User: I have a nanobody designed against a bacterial blue (type 1) copper domain-containing protein.

Target: METSMSTETQEAPAASTETLVATDDSASMSEGAEVEIEDFAYVSAAITIKVGTTVTWTNKDSVRHTVSSDTGLFESGLFGKGESFSHTFTEAGTFTYHCAPHPYMKGTVIVE

Starting design: EVQLQESGGGLVQAGGSLRLSCAASGRTFSLYPMGWFRQAPGKEREFVAEIILIDGATYYADSVKGRFTISRDNAKNTVYLQMNSLKPEDTAVYYCAAGYRDERPFAYWGQGTQVTVSS

This is the structural model for those sequences.
């Protein structure tokens, strides 16, 4: 397997504007995870990832949304259509989040 | 269930102003977002503005920020969209939409009101 030290070691601090979206993210889900925001929902609403995974949320709605941790661990602020927010999960656990102006919108990241 | 009725659409010259109203009736308790969307012929429906009724917070699409203002009448279940400095690009059917606090946002829609901005 490729050594995990070359690109991935570099990536932890640069997660906020990543070129990860330029790679085939389905085949390379071992490197990162993607969540879309569409029709007032996080898709997928629940995901399971390994410790060290960077999750990227991309807003597909014309309405602005946030990715706001229920505990304050991460916070995107408002972002608009076509924009993205990323967070790298470094500890195992269950991390719930919501959209601040639209609290019905809820999501969960399970980190193993 | 809530019913929504828009009014105030019409024809206006570029640079002009128009005020849309959206009256909510029926079950209005626990309404949470109310807002405006618009759809021009052949285009996707797009968000314009919203107000969160519990705290009055407002949010706008970039294309209308600074020109449009959403507000509410505290004594009535009515939301307004004040549209200033109108451009031909603002021509669309404008829809009022609302949702309850614990449901999908903007689940309920009015029938729409036409706004036409002539150059």
């Amino acid at each position: 397997m490729e050594t995990s030290m070359s690109t991935e070691t570099q990536e932890a601090p640069a997660a906020s504007t990543e070129t990860l979206v330029a790679t085939d993210d389905s085949a390379s889900m071992s490197e990162g995870a993607e969540v879309e925001i569409e029709d007032f929902a996080y898709v997928s609403a629940a995901i399971t990832i390994k410790v060290g995974t960077t999750v990227t949320w991309t807003n597909k709605d014309s309405v602005r949304h946030t990715v706001s941790s229920d505990t304050g661990l991460f916070e995107s602020g408002l972002f608009g259509k076509g924009e993205s927010f990323s967070h790298t999960f470094t500890e195992a656990g269950t991390f719930t989040y919501h959209c601040a102006p639209h609290p019905y919108m809820k999501g969960t990241v399970i980190v193993e | 269930e809530v019913q929504l009725q828009e009014s105030g659409g019409g024809l206006v010259q570029a640079g002009g102003s128009l005020r849309l109203s959206c009256a909510a009736s029926g079950r209005t308790f626990s309404l949470y977002p109310m807002g405006w969307f618009r759809q021009a012929p052949g285009k996707e429906r797009e968000f314009v503005a919203e107000i969160i009724l519990i705290d009055g917070a407002t949010y706008y699409a970039d294309s209308v920020k600074g020109r449009f203002t959403i507000s509410r009448d505290n004594a009535k279940n009515t939301v307004y969209l004040q549209m200033n400095s109108l451009k031909p690009e603002d021509t669309a059917v404008y829809y009022c939409a609302a949702g309850y606090r614990d449901e999908r946002p903007f689940a309920y829609w009015g029938q729409g009101t036409q706004v036409t901005v002539s150059s």

How does it sit on the target?

Reply: It lies against the target's loops. Every structure and outcome here is a computed prediction, not a measurement. Numbering runs sequentially along each chain, with no antibody scheme.

In the binder's CDR3, Arg104 forms a salt bridge with target Asp39 and rests on target Tyr104. Binder Pro105 nestles against target Phe40, His102 and Tyr104, and binder Phe106 also meets Phe40. In CDR2, Glu50 hydrogen-bonds to target His102, and Tyr59 covers target Leu78 and Pro101. CDR1's Tyr32 touches target Pro103.

In the framework, Phe37 and Phe47 lean on target Val63, and Phe47 also touches target Ser62 and makes a backbone hydrogen bond to it. Binder Glu44 and Asp62 form salt bridges with target Lys81 and Arg64 respectively, while binder Lys65 sits near that arginine's like charge.

User: Relative to this first parent sequence, is Ser30Arg a tighter or a looser binder?

Reply: Looser, by prediction. Neither residue at this CDR1 position keeps a steady hold on the target, but the pose shifts, separating binder Tyr32 from target Pro103 and binder Pro105 from target His102. The harm appears indirect.

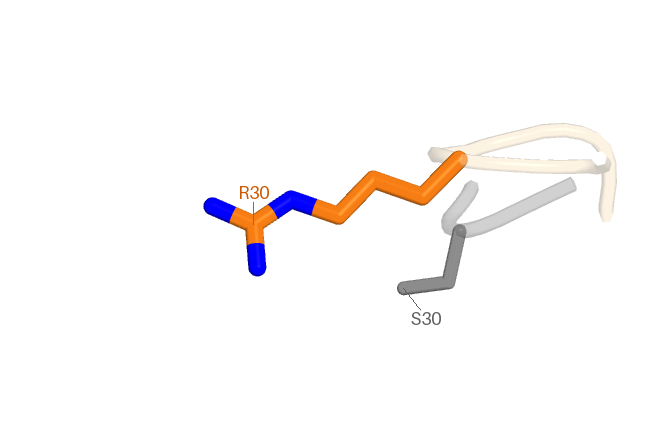
Ser30Arg, with the old binder laid onto the new pose: old side chain gray, new one orange, and no target residue (otherwise blue) near enough to draw. Dashes in these pictures mark polar contacts in a single prediction; the text follows the consensus of the predictions, so the two can differ.

User: Does Arg104Ser hurt binding?

Reply: Yes, it hurts predicted binding. Arginine reaches target Asp39 and Tyr104, whereas the serine variant cannot be placed reliably. A short, neutral side chain presumably cannot replace the salt bridge.

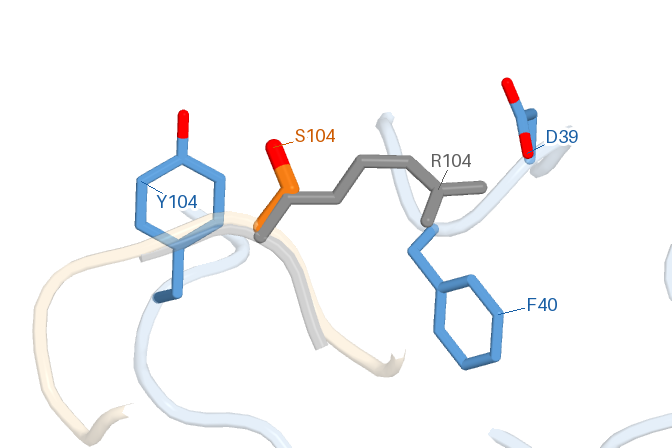
Arg104Ser laid onto the earlier pose, with target Asp39, Phe40 and Tyr104.

User: Can you tell me how binding shifts, if at all, with Pro33Met?

Reply: It is predicted to shift upward, so Met33 joins the parent sequence. Neither residue contacts the target steadily, but neighbouring binder Tyr32 gains a hydrogen bond to the backbone of target Pro101. Removing the rigid proline may let CDR1 settle differently.

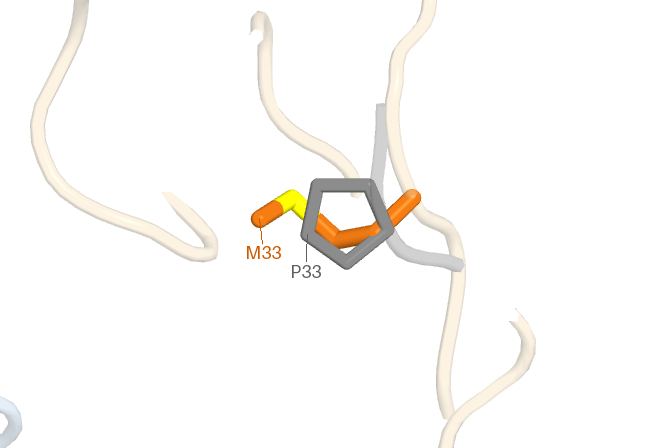
Pro33Met, with no target residue near enough to draw.

User: Is Arg104Thr tighter or looser than the new parent sequence?

Reply: Looser, as modelled. Threonine loses the salt bridge to target Asp39 and only grazes target Tyr104. Like serine, it probably lacks the necessary reach and charge.

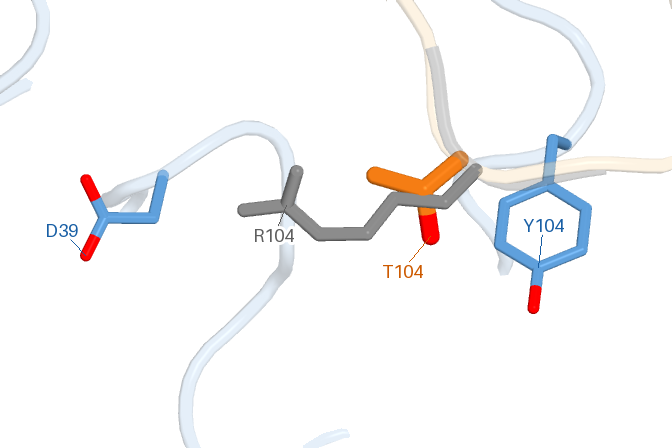
Arg104Thr beside target Asp39 and Tyr104.

User: Does Tyr100Phe + Arg104Lys hurt binding?

Reply: No, it is predicted to help, and both edits carry forward. Lysine preserves the salt bridge to target Asp39 and lies against both that residue and target Tyr104. Binder position 100 has no steady contact before or after, while binder Phe47 regains its backbone hydrogen bond and contact with target Ser62. This round cannot separate the two edits' contributions.

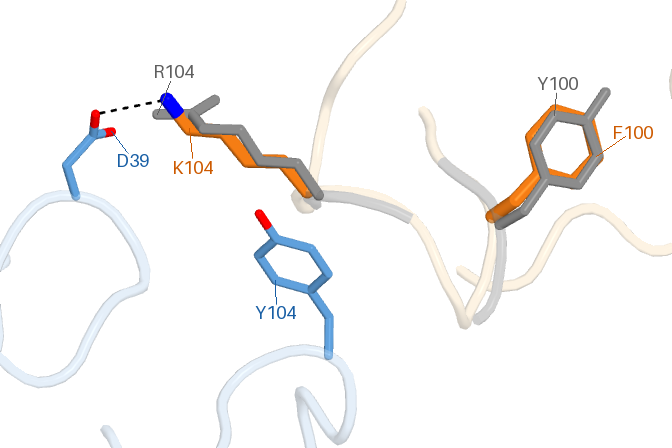
Tyr100Phe + Arg104Lys, with target Asp39 and Tyr104.

User: How does binding shift, if at all, with Pro105Phe?

Reply: Predicted binding shifts sharply downward. Phenylalanine keeps target Phe40 and His102 but loses target Tyr104. Binder Tyr32 also loses its hydrogen bond to target Pro101, and binder Phe47 releases target Ser62. Proline's compact ring may both fit this aromatic cluster and shape CDR3.

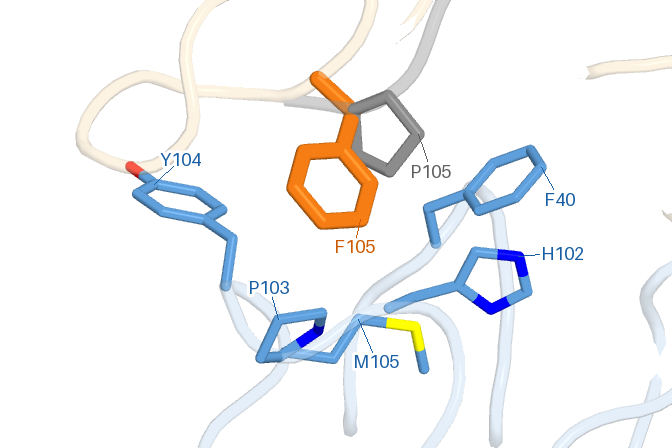
Pro105Phe among target Phe40, His102, Pro103, Tyr104 and Met105.

User: Is Tyr59Arg a tighter or a looser binder than the parent sequence?

Reply: Looser, in the prediction. Arginine still meets target Pro101 but gives up target Leu78. A charged side chain probably suits this nonpolar patch less well than tyrosine's ring.

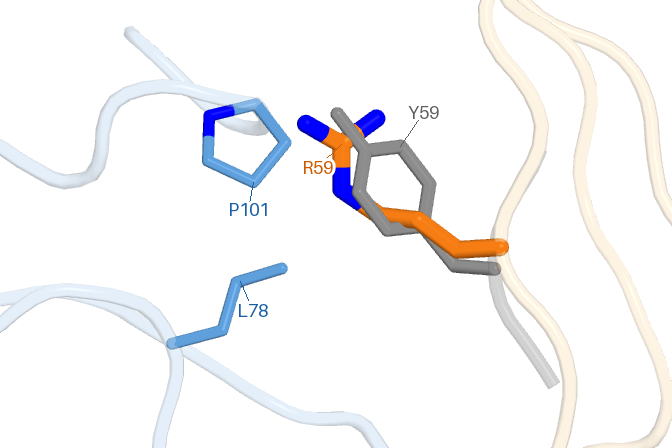
Tyr59Arg beside target Leu78 and Pro101.

User: Does Lys104Val hurt binding?

Reply: Yes, computed binding suffers greatly. Valine touches target Tyr104 but loses target Asp39; the pose shifts, and binder Phe47 no longer rests against target Ser62. Together with serine and threonine, this suggests a need for a long, positive side chain here.

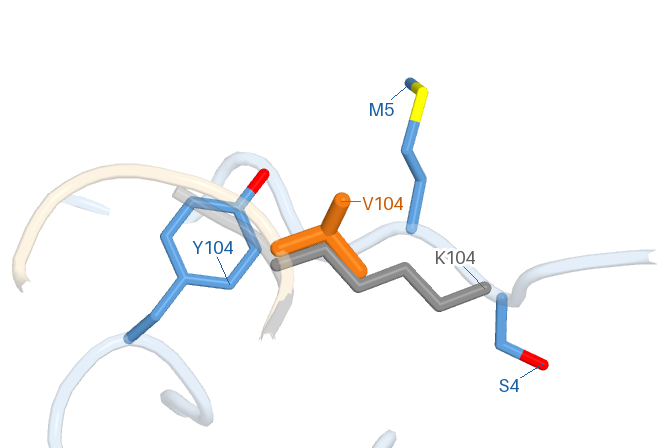
Lys104Val, with the old binder laid onto the new pose, and target Ser4, Met5 and Tyr104.

User: How does Glu50Gln shift binding, if at all?

Reply: Downward, by prediction. Glutamine keeps the hydrogen bond to target His102 but loses the packing against it. Binder Tyr32's bond to target Pro101 and binder Phe47's packing against target Ser62 also disappear. Since the two side chains are similar in size, glutamate's charge may matter.

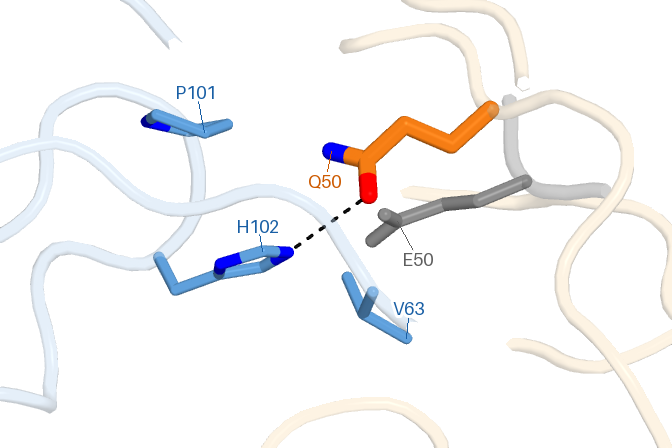
Glu50Gln with target Val63, Pro101 and His102.

User: Relative to the parent sequence, is Tyr59Ile tighter or looser?

Reply: Tighter, as modelled, so Ile59 is kept. Isoleucine retains target Leu78 and Pro101 and adds contact with target Arg64. A branched hydrocarbon seems to fit this patch well, with no need for an aromatic ring.

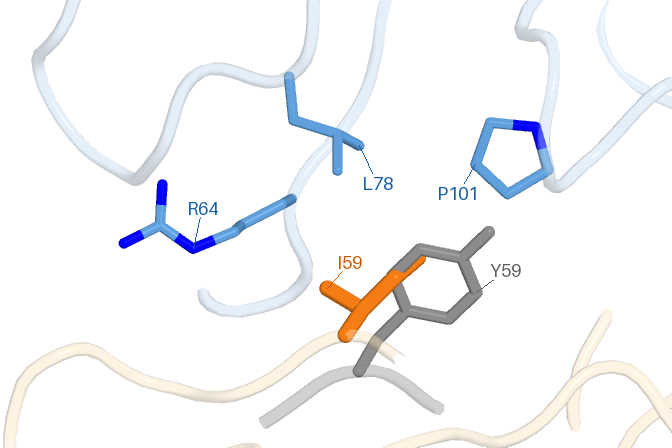
Tyr59Ile with target Arg64, Leu78 and Pro101.

User: Does Pro105Met hurt binding?

Reply: Yes, it is predicted to hurt badly. Proline fits against target Phe40, His102 and Tyr104, but the methionine variant has no dependable pose. As with phenylalanine, being hydrophobic apparently cannot substitute for proline's shape.

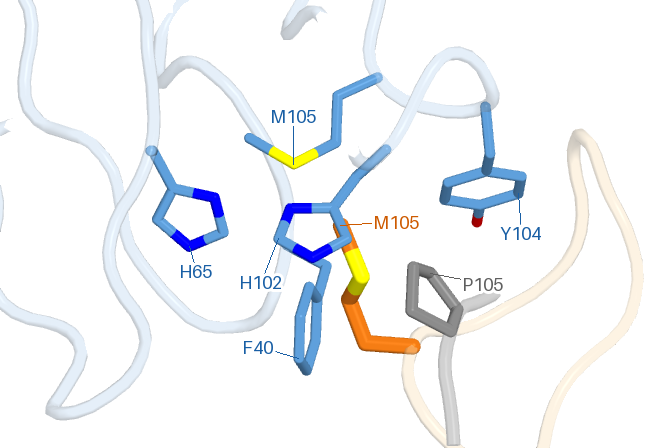
Pro105Met laid onto the earlier pose, with target Phe40, His65, His102, Tyr104 and Met105.

User: Can you tell me how binding shifts, if at all, with Arg101Lys?

Reply: Predicted binding stays about the same, and the parent sequence keeps arginine. Both side chains lie against target Pro103, so either long, positive residue seems to serve.

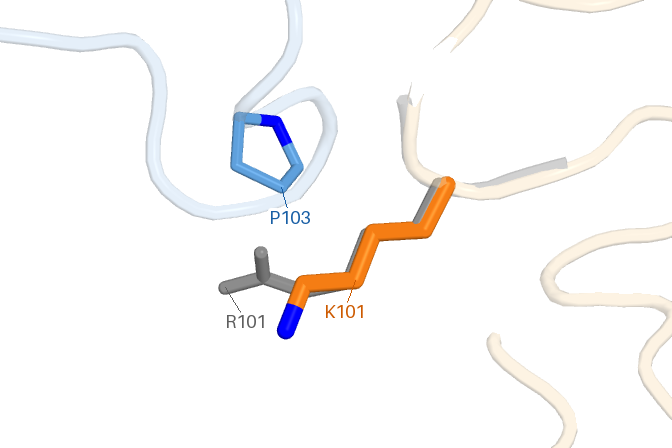
Arg101Lys beside target Pro103.

User: Is Arg101Gly + Phe106Leu tighter or looser?

Reply: Much looser, by prediction. The original residues touch target Pro103 and Phe40 respectively, and the variant's placement is uncertain. Glycine may slacken CDR3, and leucine removes an aromatic ring, but neither edit can be blamed individually.

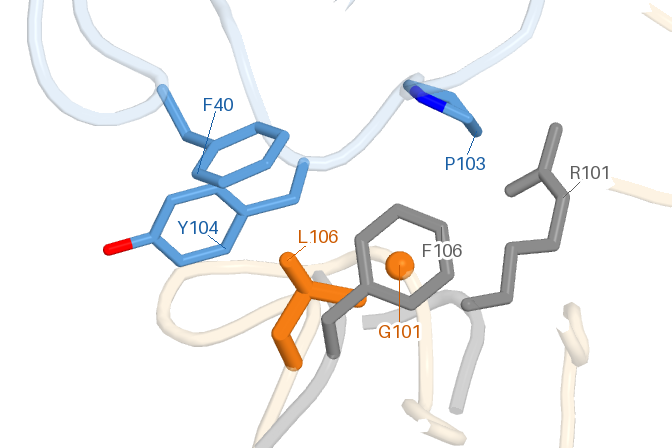
Arg101Gly + Phe106Leu laid onto the earlier pose, with target Phe40, Pro103 and Tyr104.

User: Does Ile52Val hurt binding?

Reply: Yes, modelled binding falls steeply. Either residue at this CDR2 position merely brushes target Pro101, though binder Tyr32 loses its hydrogen bond to that proline's backbone. The contacts don't fully explain so large a loss from removing one carbon.

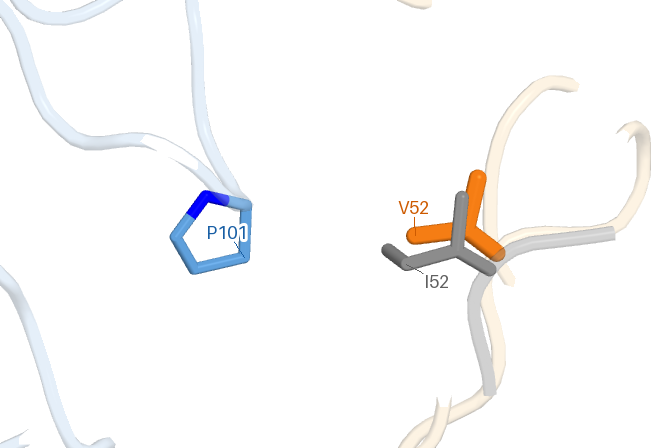
Ile52Val beside target Pro101.

User: How does binding shift, if at all, with Glu50His?

Reply: It is expected to shift far downward. Glutamate hydrogen-bonds to target His102 and rests against it, while the histidine variant yields no trustworthy pose. Both replacements tried here remove the negative charge, which suggests that a carboxylate is the better partner.

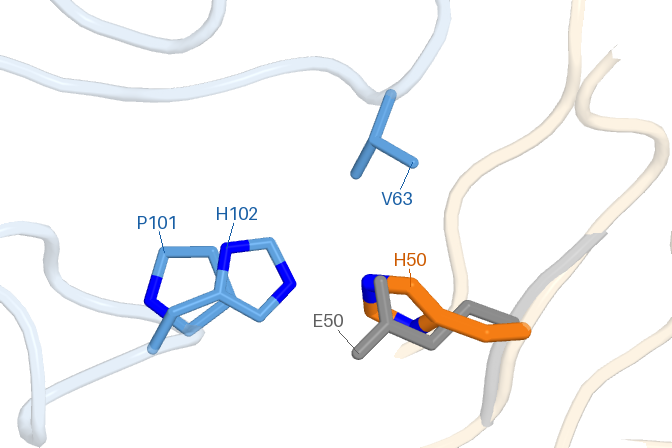
Glu50His laid onto the earlier pose, with target Val63, Pro101 and His102.

User: Is Glu50Gln + Phe106Tyr tighter or looser than the parent sequence?

Reply: Far looser, as computed. Glutamine again keeps only the hydrogen bond to target His102, tyrosine still meets target Phe40, and binder Tyr32 loses its bond to target Pro101. Glu50Gln alone costs less, so the added hydroxyl may contribute, though that round has a different parent sequence.

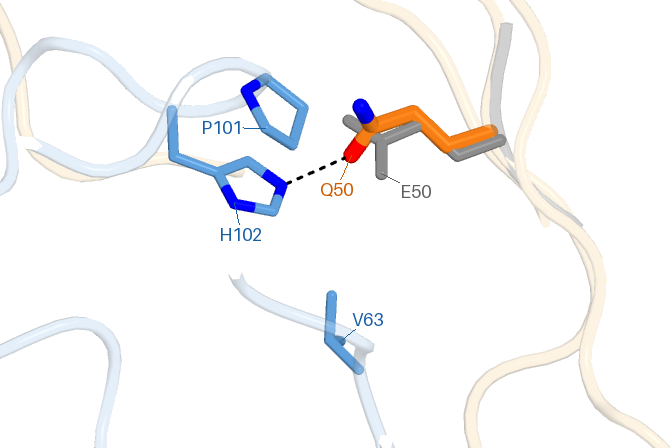
The Glu50Gln edit with target Val63, Pro101 and His102.

User: Does Phe106Met hurt binding?

Reply: Yes, it weakens predicted binding. Methionine still touches target Phe40, so no lost contact explains the result. A flexible chain may match that ring less well than another ring does.

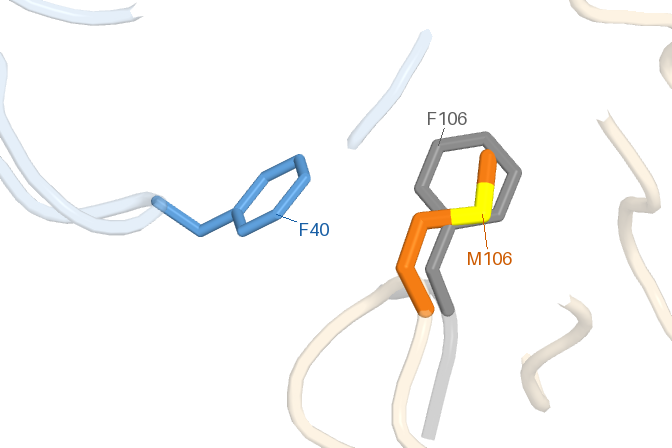
Phe106Met beside target Phe40.

User: How does Phe106Ile shift binding, if at all?

Reply: Steeply downward, by prediction. Phenylalanine leans on target Phe40, whereas the isoleucine variant cannot be positioned with confidence. A shorter, branched side chain probably cannot reproduce the contact between rings.

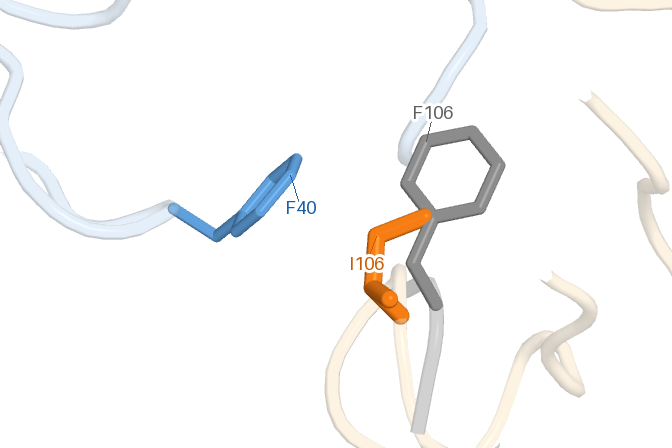
Phe106Ile laid onto the earlier pose, with target Phe40.

User: Which design comes out best overall?

Reply: The one carrying Pro33Met + Tyr59Ile + Tyr100Phe + Arg104Lys. It is predicted to bind far better than the start, and its interface is modelled with confidence.

Final design: EVQLQESGGGLVQAGGSLRLSCAASGRTFSLYMMGWFRQAPGKEREFVAEIILIDGATIYADSVKGRFTISRDNAKNTVYLQMNSLKPEDTAVYYCAAGFRDEKPFAYWGQGTQVTVSS

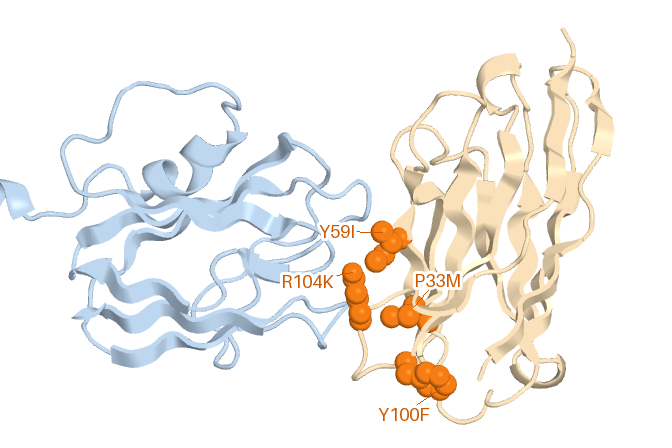
The whole final complex, with the target pale blue, the binder pale orange and side chains that differ from the start as orange spheres.

User: What does this target want from a binder?

Reply: In CDR3, the predictions favor a long, positive side chain at 104 to pair with target Asp39, proline at 105 against target Phe40, His102 and Tyr104, and phenylalanine at 106 against target Phe40. Binder position 101 accepts arginine or lysine beside target Pro103.

In CDR2, they favor glutamate at 50 facing target His102, isoleucine at 52, and isoleucine at 59 across target Arg64, Leu78 and Pro101. In CDR1, they favor methionine over proline at 33, perhaps because it helps binder Tyr32 bond to the backbone of target Pro101. Framework Phe37, Phe47, Tyr60 and Asp62 hold the target stretch from Ser62 to Arg64, though no round tests them.

The predictions argue against short, neutral residues at binder position 104, bulkier replacements for Pro105, nonaromatic residues at 106, removing the charge at 50, trimming Ile52, and arginine at 30 or 59. Positions that hardly contact the target deserve care too, since edits there can alter contacts elsewhere.